User: The target is a DUF1488 domain-containing protein from Cohaesibacter, and the binder is a nanobody, each numbered sequentially along the chain shown.

Target sequence: MGLVFPNQTCNVDEDTGIIRFSGYDGLMEIRFSMTFETLDHLMKAHDEERQPHRQAFENLRSRIQNAAMRAYSRTRKSFYRLGLDSNF

Starting nanobody: QVQLVETGGGLVQPGGSLRLSCTASGFDEGNGMMNWVRQAPGKGLEWLSLILVGNGFTSYADSVKGRFTISRDNAKNTLYLQMNSLQPDDTAVYFCARIEFNYFTGVSNGAVHWGQGTQVTVSS

Co-folded model of the target and the binder:
């Protein structure tokens, strides 16, 4: 498991409703995205108060990063969409 | 122009130690991920370690945990790799590499900058 997440924040794209972040397998950037809908569901599922998406991502970072690591370990790709079918 | 220069390689006996240096110039001081990578003869690249320029977070490959230590002198913009308990299979060209982050987005611009490498040979 060589995926690390050195960047503490994410890109919040208000126009598309997408949150983007990156992990690194060595020097290879692995890109992840999730919709606002998926993040909102995750907030509710884990008793997080309603909050701006950047803050929600940061508060749920460990769960999101773990789901990203599991997705990467199952199938090696350069881009992933983490949806409601991801095991957060 | 951006530049990375590695020094400190050489010949060392098994069980010995060596400290590599990588001096960076032309980069944004506050953002980035510095890495050590090696290439053994006839092999592909093996990532070894990283340090974040901003907060000093470090991570290591399992193959070098406990033996290698990455560090950085922010004032000199210099990256170090302390290598202890060296074995013959540590023989390789060692490279430093830097990834810049976009400070507005926190996402990489996709570019990796490489040094020229320094040879480390572990042999009796």
């Amino acid at each position: 498991m060589g995926l690390v997440f050195p960047n503490q924040t994410c890109n919040v794209d208000e126009d598309t409703g997408i949150i983007r972040f990156s992990g690194y397998d060595g020097l290879m950037e692995i890109r992840f995205s999730m919709t606002f809908e998926t993040l909102d569901h995750l907030m509710k599922a884990h008793d997080e108060e309603r909050q701006p998406h950047r803050q929600a991502f940061e508060n749920l970072r460990s769960r999101i990063q773990n789901a990203a690591m599991r997705a990467y370990s199952r199938t090696r790709k350069s881009f992933y969409r983490l949806g409601l079918d991801s095991n957060f | 122009q951006v530049q990375l220069v590695e020094t400190g390689g050489g010949l060392v006996q098994p069980g010995g130690s060596l400290r590599l240096s990588c001096t960076a110039s032309g980069f944004d001081e506050g953002n980035g991920m510095m890495n050590w990578v090696r290439q053994a003869p006839g092999k592909g690249l093996e990532w070894l370690s990283l340090i974040l320029v901003g907060n000093g977070f470090t991570s290591y490959a399992d193959s070098v945990k406990g033996r290698f230590t990455i560090s950085r002198d922010n004032a000199k913009n210099t990256l170090y790799l302390q290598m202890n308990s060296l074995q013959p299979d540590d023989t390789a060209v060692y490279f430093c590499a830097r990834i810049e982050f976009n400070y507005f987005t926190g996402v990489s611009n996709g570019a990796v900058h490489w040094g020229q490498g320094t040879q480390v040979t572990v042999s009796s």

Model: Every structure and effect discussed here is a prediction, with no binding measurements involved.

User: The first step is N35V in CDR1, where the binder's Asn35 rests against target Leu27. Is it expected to enhance or reduce affinity?

Model: It is expected to reduce it. The variant has no reliably modelled pose, so its contacts are unknown. Valine may seem a natural partner for leucine, but the polar amide it replaces could be supporting the nanobody's own binding surface. The starting design remains the reference, meaning the best so far.

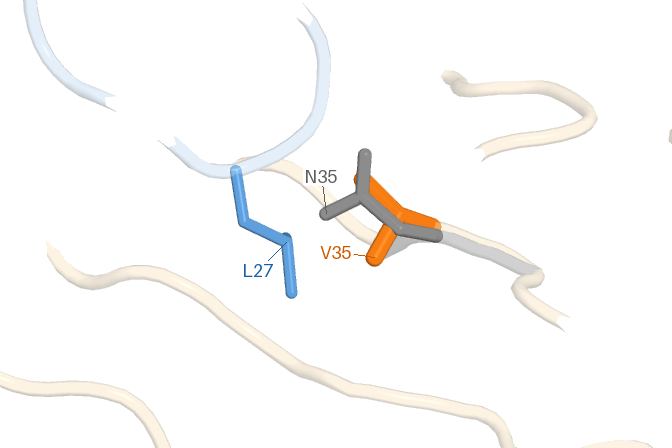
N35V beside target Leu27, with the old side chain in gray, the new one in orange and target residues in blue. The close-ups each come from a single predicted structure, whose polar contacts are dashed; only those that persist from model to model count as bonds in the text.

User: N35L replaces the same asparagine next to target Leu27. Does it compromise binding relative to the reference?

Model: Yes, it is predicted to compromise it, and again the binder cannot be placed with confidence. Leucine is closer to asparagine in shape than valine is, which suggests that the lost polarity matters.

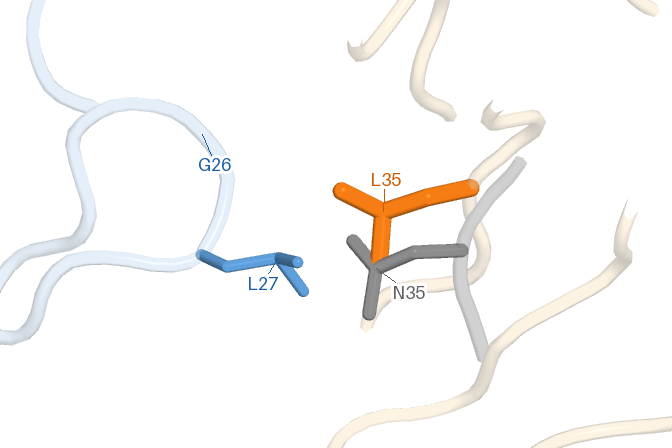
N35L with target Gly26 and Leu27.

User: Met33 in CDR1 lies against the target's Pro6 and Tyr24. Is M33P likely to hurt the interaction?

Model: Yes, it likely hurts it. No trustworthy pose emerges to show why. Proline has a shorter reach, lacks a backbone NH and restricts the chain, so it may distort CDR1.

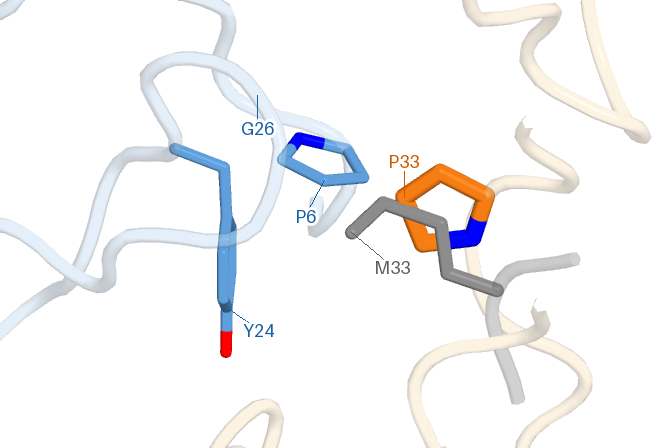
M33P with target Pro6, Tyr24 and Gly26.

User: Gly106 in CDR3 only grazes target Asn7. What's the predicted effect of G106A on binding?

Model: Neutral. Ala106 settles against the target's Thr9 and Cys10. There seems to be room for a methyl group, but the contact brings no clear benefit, so the reference keeps glycine.

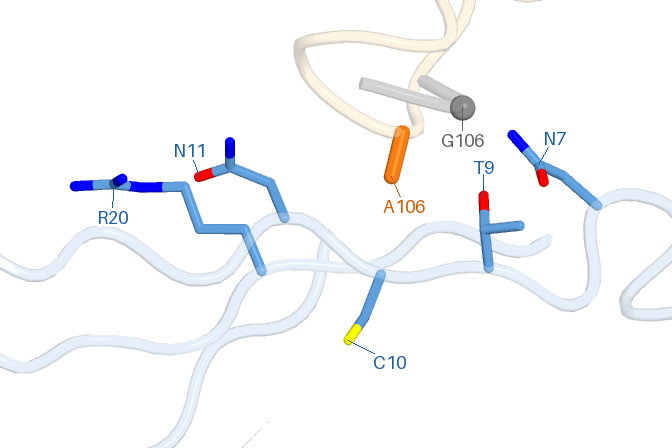
G106A with target Asn7, Thr9, Cys10, Asn11 and Arg20.

User: Its neighbor Thr105 brushes the target's Cys10 and Asn11. What's T105V likely to do to binding?

Model: Likely nothing. Val105 makes the same faint contacts. Exchanging a hydroxyl for a methyl preserves the branched shape, so the hydroxyl probably contributes little. The mutation is not kept.

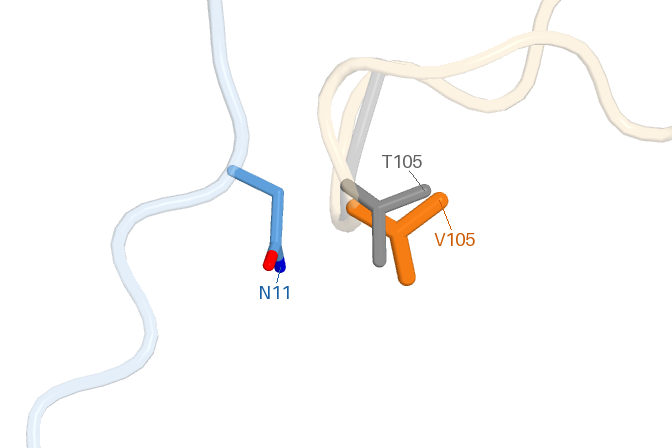
T105V near target Asn11.

User: Leu52 in CDR2 sits against target Pro6. Is L52M expected to be affinity-enhancing or affinity-reducing?

Model: Expected to be enhancing. Met52 reaches target Asn7 as well as Pro6, and nearby binder residues join in: Leu50 meets Pro6, Asn55 hydrogen-bonds to that proline's backbone, and Phe57 contacts target Val4. The flexible, unbranched methionine may let CDR2 fit more closely along this target loop. L52M becomes part of the reference.

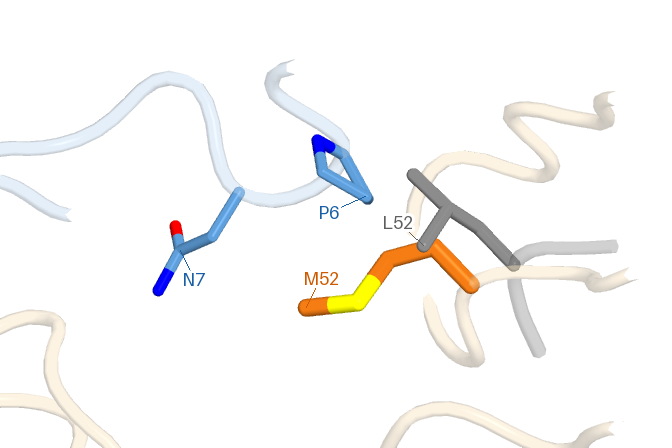
L52M with target Pro6 and Asn7.

User: Phe104 in CDR3 lightly touches the target's Cys10, Asn11 and Arg54. Does F104H compromise binding relative to the new reference?

Model: No, it is predicted to match it. His104 has no persistent contact with the target, suggesting that the phenyl ring's glancing contacts are dispensable. With nothing gained, Phe104 stays.

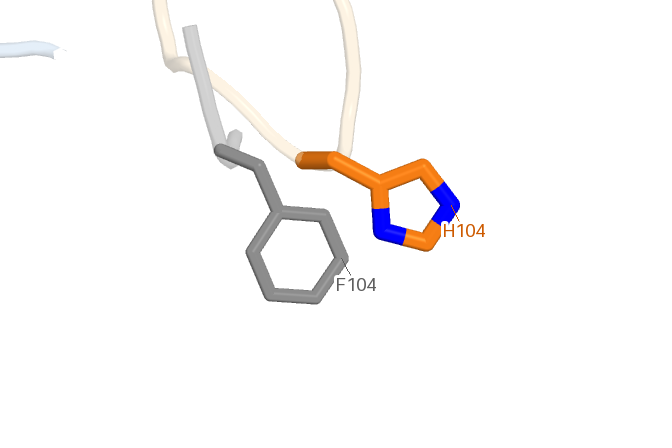
F104H, with no target residue close enough to be drawn.

User: N35Y puts an aromatic ring in place of the binder asparagine that contacts target Leu27. Is that likely to hurt the interaction?

Model: Yes, it likely hurts it badly. The model gives no dependable pose. As with valine and leucine, losing the amide may unsettle the binding surface, and tyrosine's bulk could add crowding. Asn35 is retained.

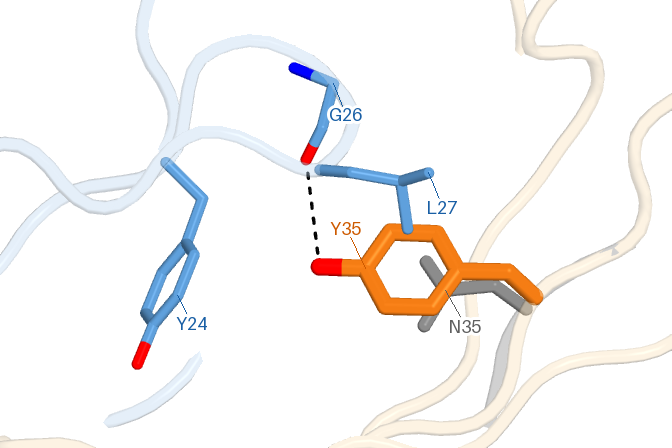
N35Y with target Tyr24, Gly26 and Leu27.

User: Asn102 in CDR3 makes no lasting contact with the target. What's the computed effect of N102Y on binding?

Model: Neutral. Tyr102 finds no stable partner either. Elsewhere, binder Val37 picks up target Leu27 while binder Phe101 loses target Asn7, changes that may offset each other. The reference is unchanged.

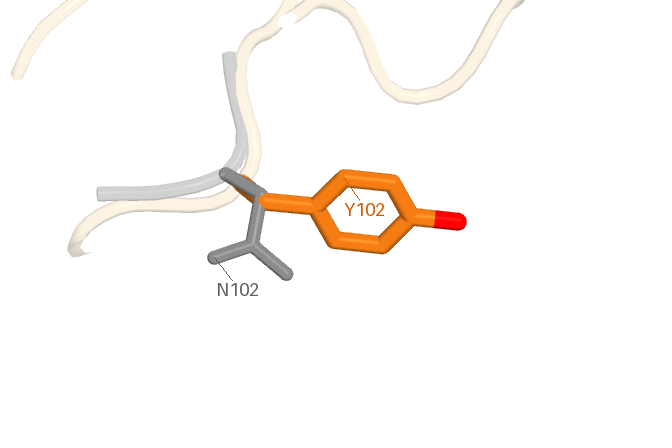
N102Y, with no target residue near enough to show.

User: Val112, also in CDR3, likewise has no consistent target contact. What's V112Y likely to do to binding?

Model: Likely enhance it. Tyr112 lies against target Leu27 and hydrogen-bonds to its backbone. Binder Val37 also meets Leu27, and the backbone of binder Gly106 bonds to target Ser22, although binder Ile99 loses its packing against target Tyr24 and Leu27. Tyrosine plausibly suits this loop because it combines reach, a nonpolar ring and a hydrogen-bonding tip. The reference now carries L52M+V112Y.

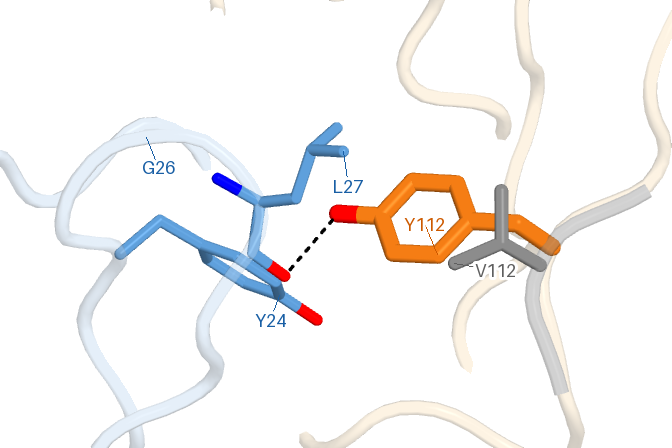
V112Y with target Tyr24, Gly26 and Leu27.

User: In this reference, binder Thr105 skims the target's Cys10, Asn11 and Arg20. Is T105G expected to raise or lower affinity?

Model: Expected to raise it. Gly105 itself only brushes target Thr9, Cys10 and Asn11, and the gains appear in the residues that follow it. The backbone of binder Gly106 now hydrogen-bonds to target Thr9 and to the backbone of target Ser22, while binder Val107 contacts target Phe21. Glycine's small size and flexibility probably let CDR3 lie against the target strand. T105G joins the reference.

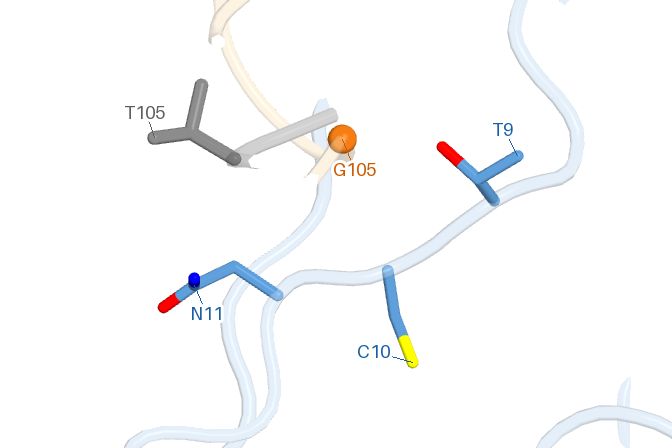
T105G with target Thr9, Cys10 and Asn11.

User: Binder Met33 still rests on the target's Pro6 and Tyr24. Does M33I compromise binding?

Model: No, its modelled binding matches the reference. Ile33 keeps both partners. Together with the proline result, this suggests that another hydrophobic residue can serve if it leaves the backbone undisturbed. Met33 stays.

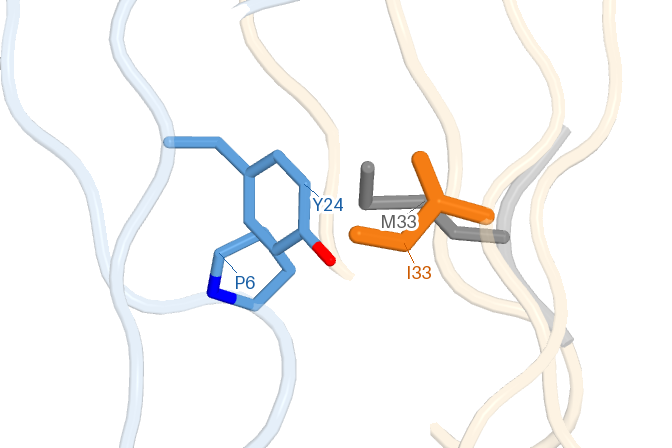
M33I with target Pro6 and Tyr24.

User: Binder Gly106 now uses its backbone to hydrogen-bond with target Thr9 and Ser22. Is G106L likely to hurt the interaction?

Model: Yes, it likely does serious harm. Leu106 makes only marginal contact with target Ser22 and Glu29, and those hydrogen bonds disappear. Binder Val107 moves from target Phe21 and Arg31 to Tyr24 and Glu29, and the backbone of binder Ser108 loses its bond to Glu29. Alanine is tolerated in the starting design, but a larger side chain in this closely fitted loop probably pries it off the strand.

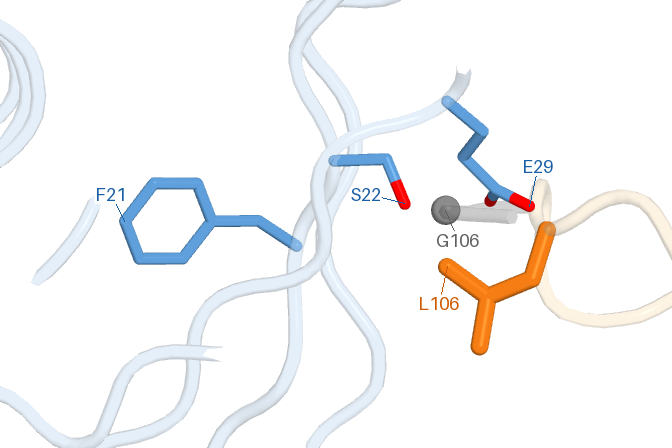
G106L with target Phe21, Ser22 and Glu29, the old binder laid onto the new pose.

User: Val107 in CDR3 nestles against the target's Phe21 and Arg31. How is V107L predicted to affect binding?

Model: Neutrally. Leu107 keeps those partners and adds target Arg20 and Ser22. The position seems to have room for a larger aliphatic group, but touching more residues does not necessarily improve a design. Valine is retained.

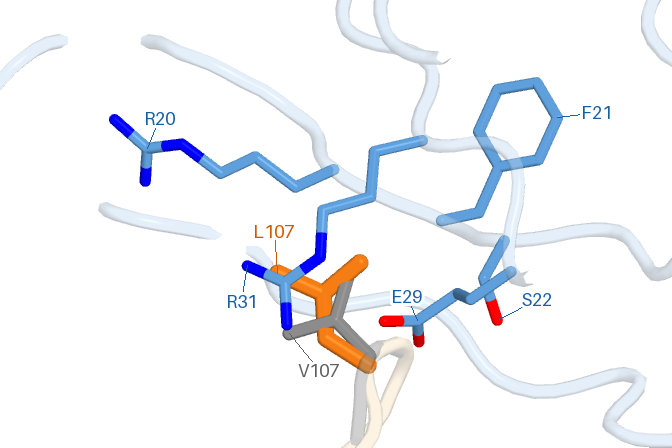
V107L with target Arg20, Phe21, Ser22, Glu29 and Arg31.

User: M52L restores the starting residue where binder Met52 contacts target Pro6 and Asn7. What's it likely to do to binding?

Model: Likely diminish it. Leu52 touches both residues too, but binder Asn55 loses its bond to the Pro6 backbone and binder Phe57 leaves target Val4. Binder Val107 also trades target Arg31 for Arg20. This supports the idea that methionine helps by positioning its CDR2 neighbors, and Met52 stays.

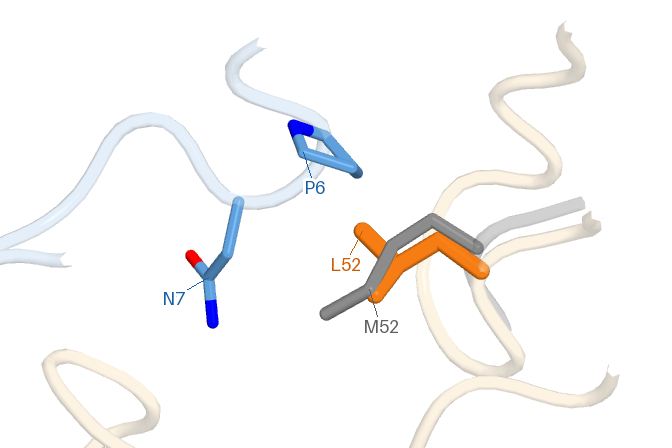
M52L with target Pro6 and Asn7.

User: Ile99 in CDR3 now has only slight contact with target Tyr24. Is I99F expected to enhance or reduce affinity?

Model: Expected to reduce it sharply. Phe99 does press against Tyr24, but binder Phe101 loses target Asn7, and binder Gly106 loses its hydrogen bonds to target Ser22. The larger ring seems to gain its local contact by displacing other parts of CDR3.

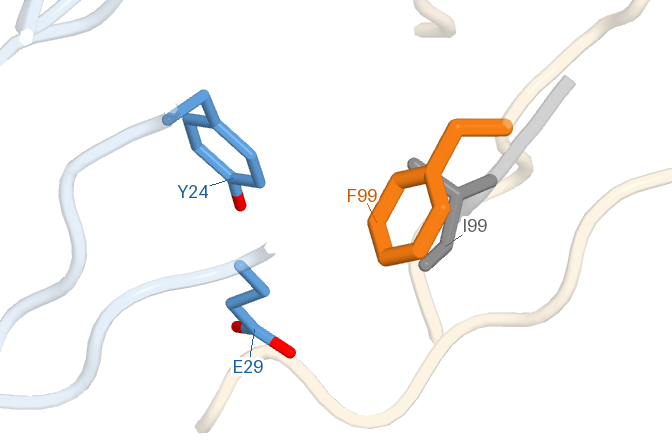
I99F with target Tyr24 and Glu29.

User: Ser108 in CDR3 hydrogen-bonds to the target's Glu29 and Arg31 through both its side chain and its backbone. Does S108A compromise binding relative to the reference?

Model: Yes, it is predicted to compromise it severely. Ala108 has no stable hold on the target, and the pose shifts. Binder Gly106 loses its bonds to target Thr9 and the Ser22 backbone, and binder Leu50 leaves target Pro6. New contacts, from binder Ile99 to target Leu27 and from binder Phe104 to target Thr9 and Asn11, do not compensate. The serine hydroxyl appears to anchor the loop.

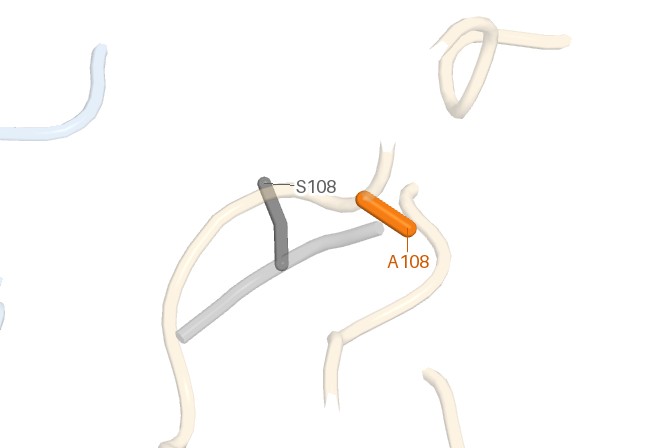
S108A, the old binder laid onto the new pose, with no target residue close enough to be drawn.

User: S108D puts aspartate in place of that serine bonded to target Glu29 and Arg31. Is it likely to hurt the interaction?

Model: Yes, it likely hurts it greatly. Asp108 scarcely reaches Glu29, and binder Gly106 loses its bonds to target Thr9 and Ser22. A hydroxyl can both donate and accept hydrogen bonds, which suits a glutamate and an arginine together. A carboxylate might suit Arg31, but it cannot donate and is probably repelled by Glu29. Ser108 stays.

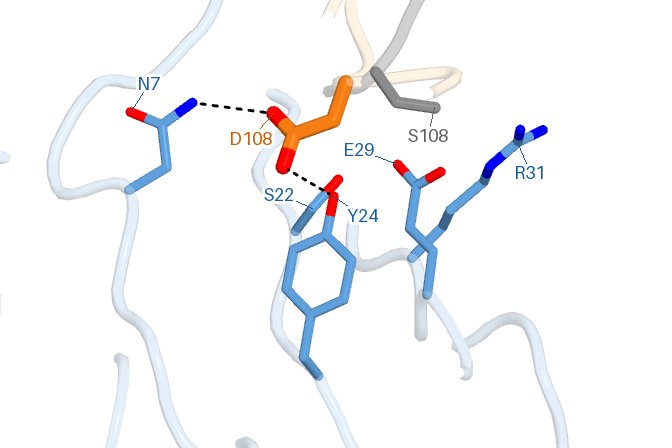
S108D with target Asn7, Ser22, Tyr24, Glu29 and Arg31.

User: G106R replaces the binder glycine whose backbone bonds to target Thr9 and Ser22. What's the predicted effect on binding, in brief?

Model: Strongly negative. Arg106 hydrogen-bonds to target Ser22 and the backbones of target Phe21 and Phe32, but it lies against the target's Arg20 and Arg31, which share its positive charge. The binder's Leu50, Phe101 and Val107 lose target Pro6, Asn7 and Phe21, respectively, while its Ile99 and Phe104 gain the same contacts as with S108A. Bulk probably disrupts the loop, as it may with leucine, and repulsion could add to the cost.

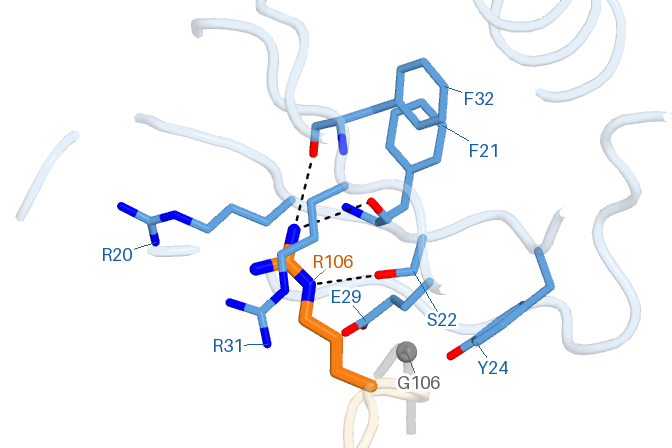
G106R with target Arg20, Phe21, Ser22, Arg31 and Phe32, the old binder laid onto the new pose.

User: Which design ranks highest overall?

Model: The reference carrying L52M+T105G+V112Y. It is predicted to bind far better than the starting design, and its interface is modelled with confidence.

Its sequence: QVQLVETGGGLVQPGGSLRLSCTASGFDEGNGMMNWVRQAPGKGLEWLSLIMVGNGFTSYADSVKGRFTISRDNAKNTLYLQMNSLQPDDTAVYFCARIEFNYFGGVSNGAYHWGQGTQVTVSS

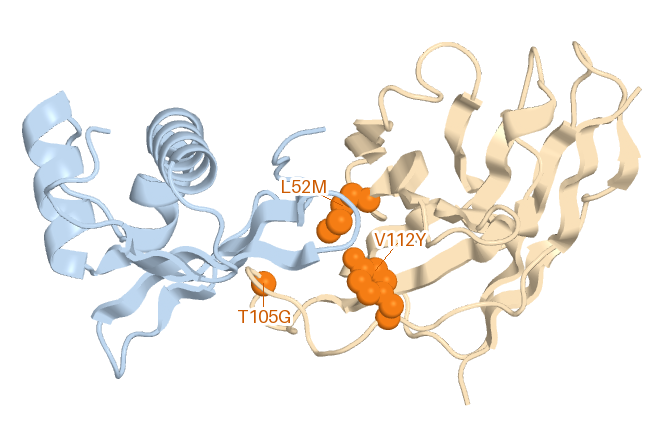
The whole final complex, with the target in pale blue, the binder in pale orange and the side chains that differ from the start as orange spheres.

User: What does this target want from a binder?

Model: The predictions favor a CDR3 that lies close along the target strands bearing Ser22, Glu29 and Arg31. In the binder, that means glycine at 105, glycine at 106 for backbone hydrogen bonding, valine or leucine at 107 against target Phe21, and serine at 108 to bridge the opposite charges.

Around target Leu27, they favor the binder's Asn35, its nonpolar framework residues Val37, Trp47 and Trp114, and a tyrosine at 112 that both packs and hydrogen-bonds. Around target Pro6, they favor methionine at binder position 52, supported by Leu50, Asn55 and Phe57. Methionine or isoleucine at 33 spans target Pro6 and Tyr24, and binder Phe101 covers target Asn7 and Tyr24.

They disfavor proline at binder position 33, hydrophobic or aromatic replacements at 35, phenylalanine at 99, bulky or positively charged residues at 106, and loss of the hydroxyl at 108. A new side-chain contact appears to be a poor trade when it costs CDR3 its backbone hydrogen bonds to the target.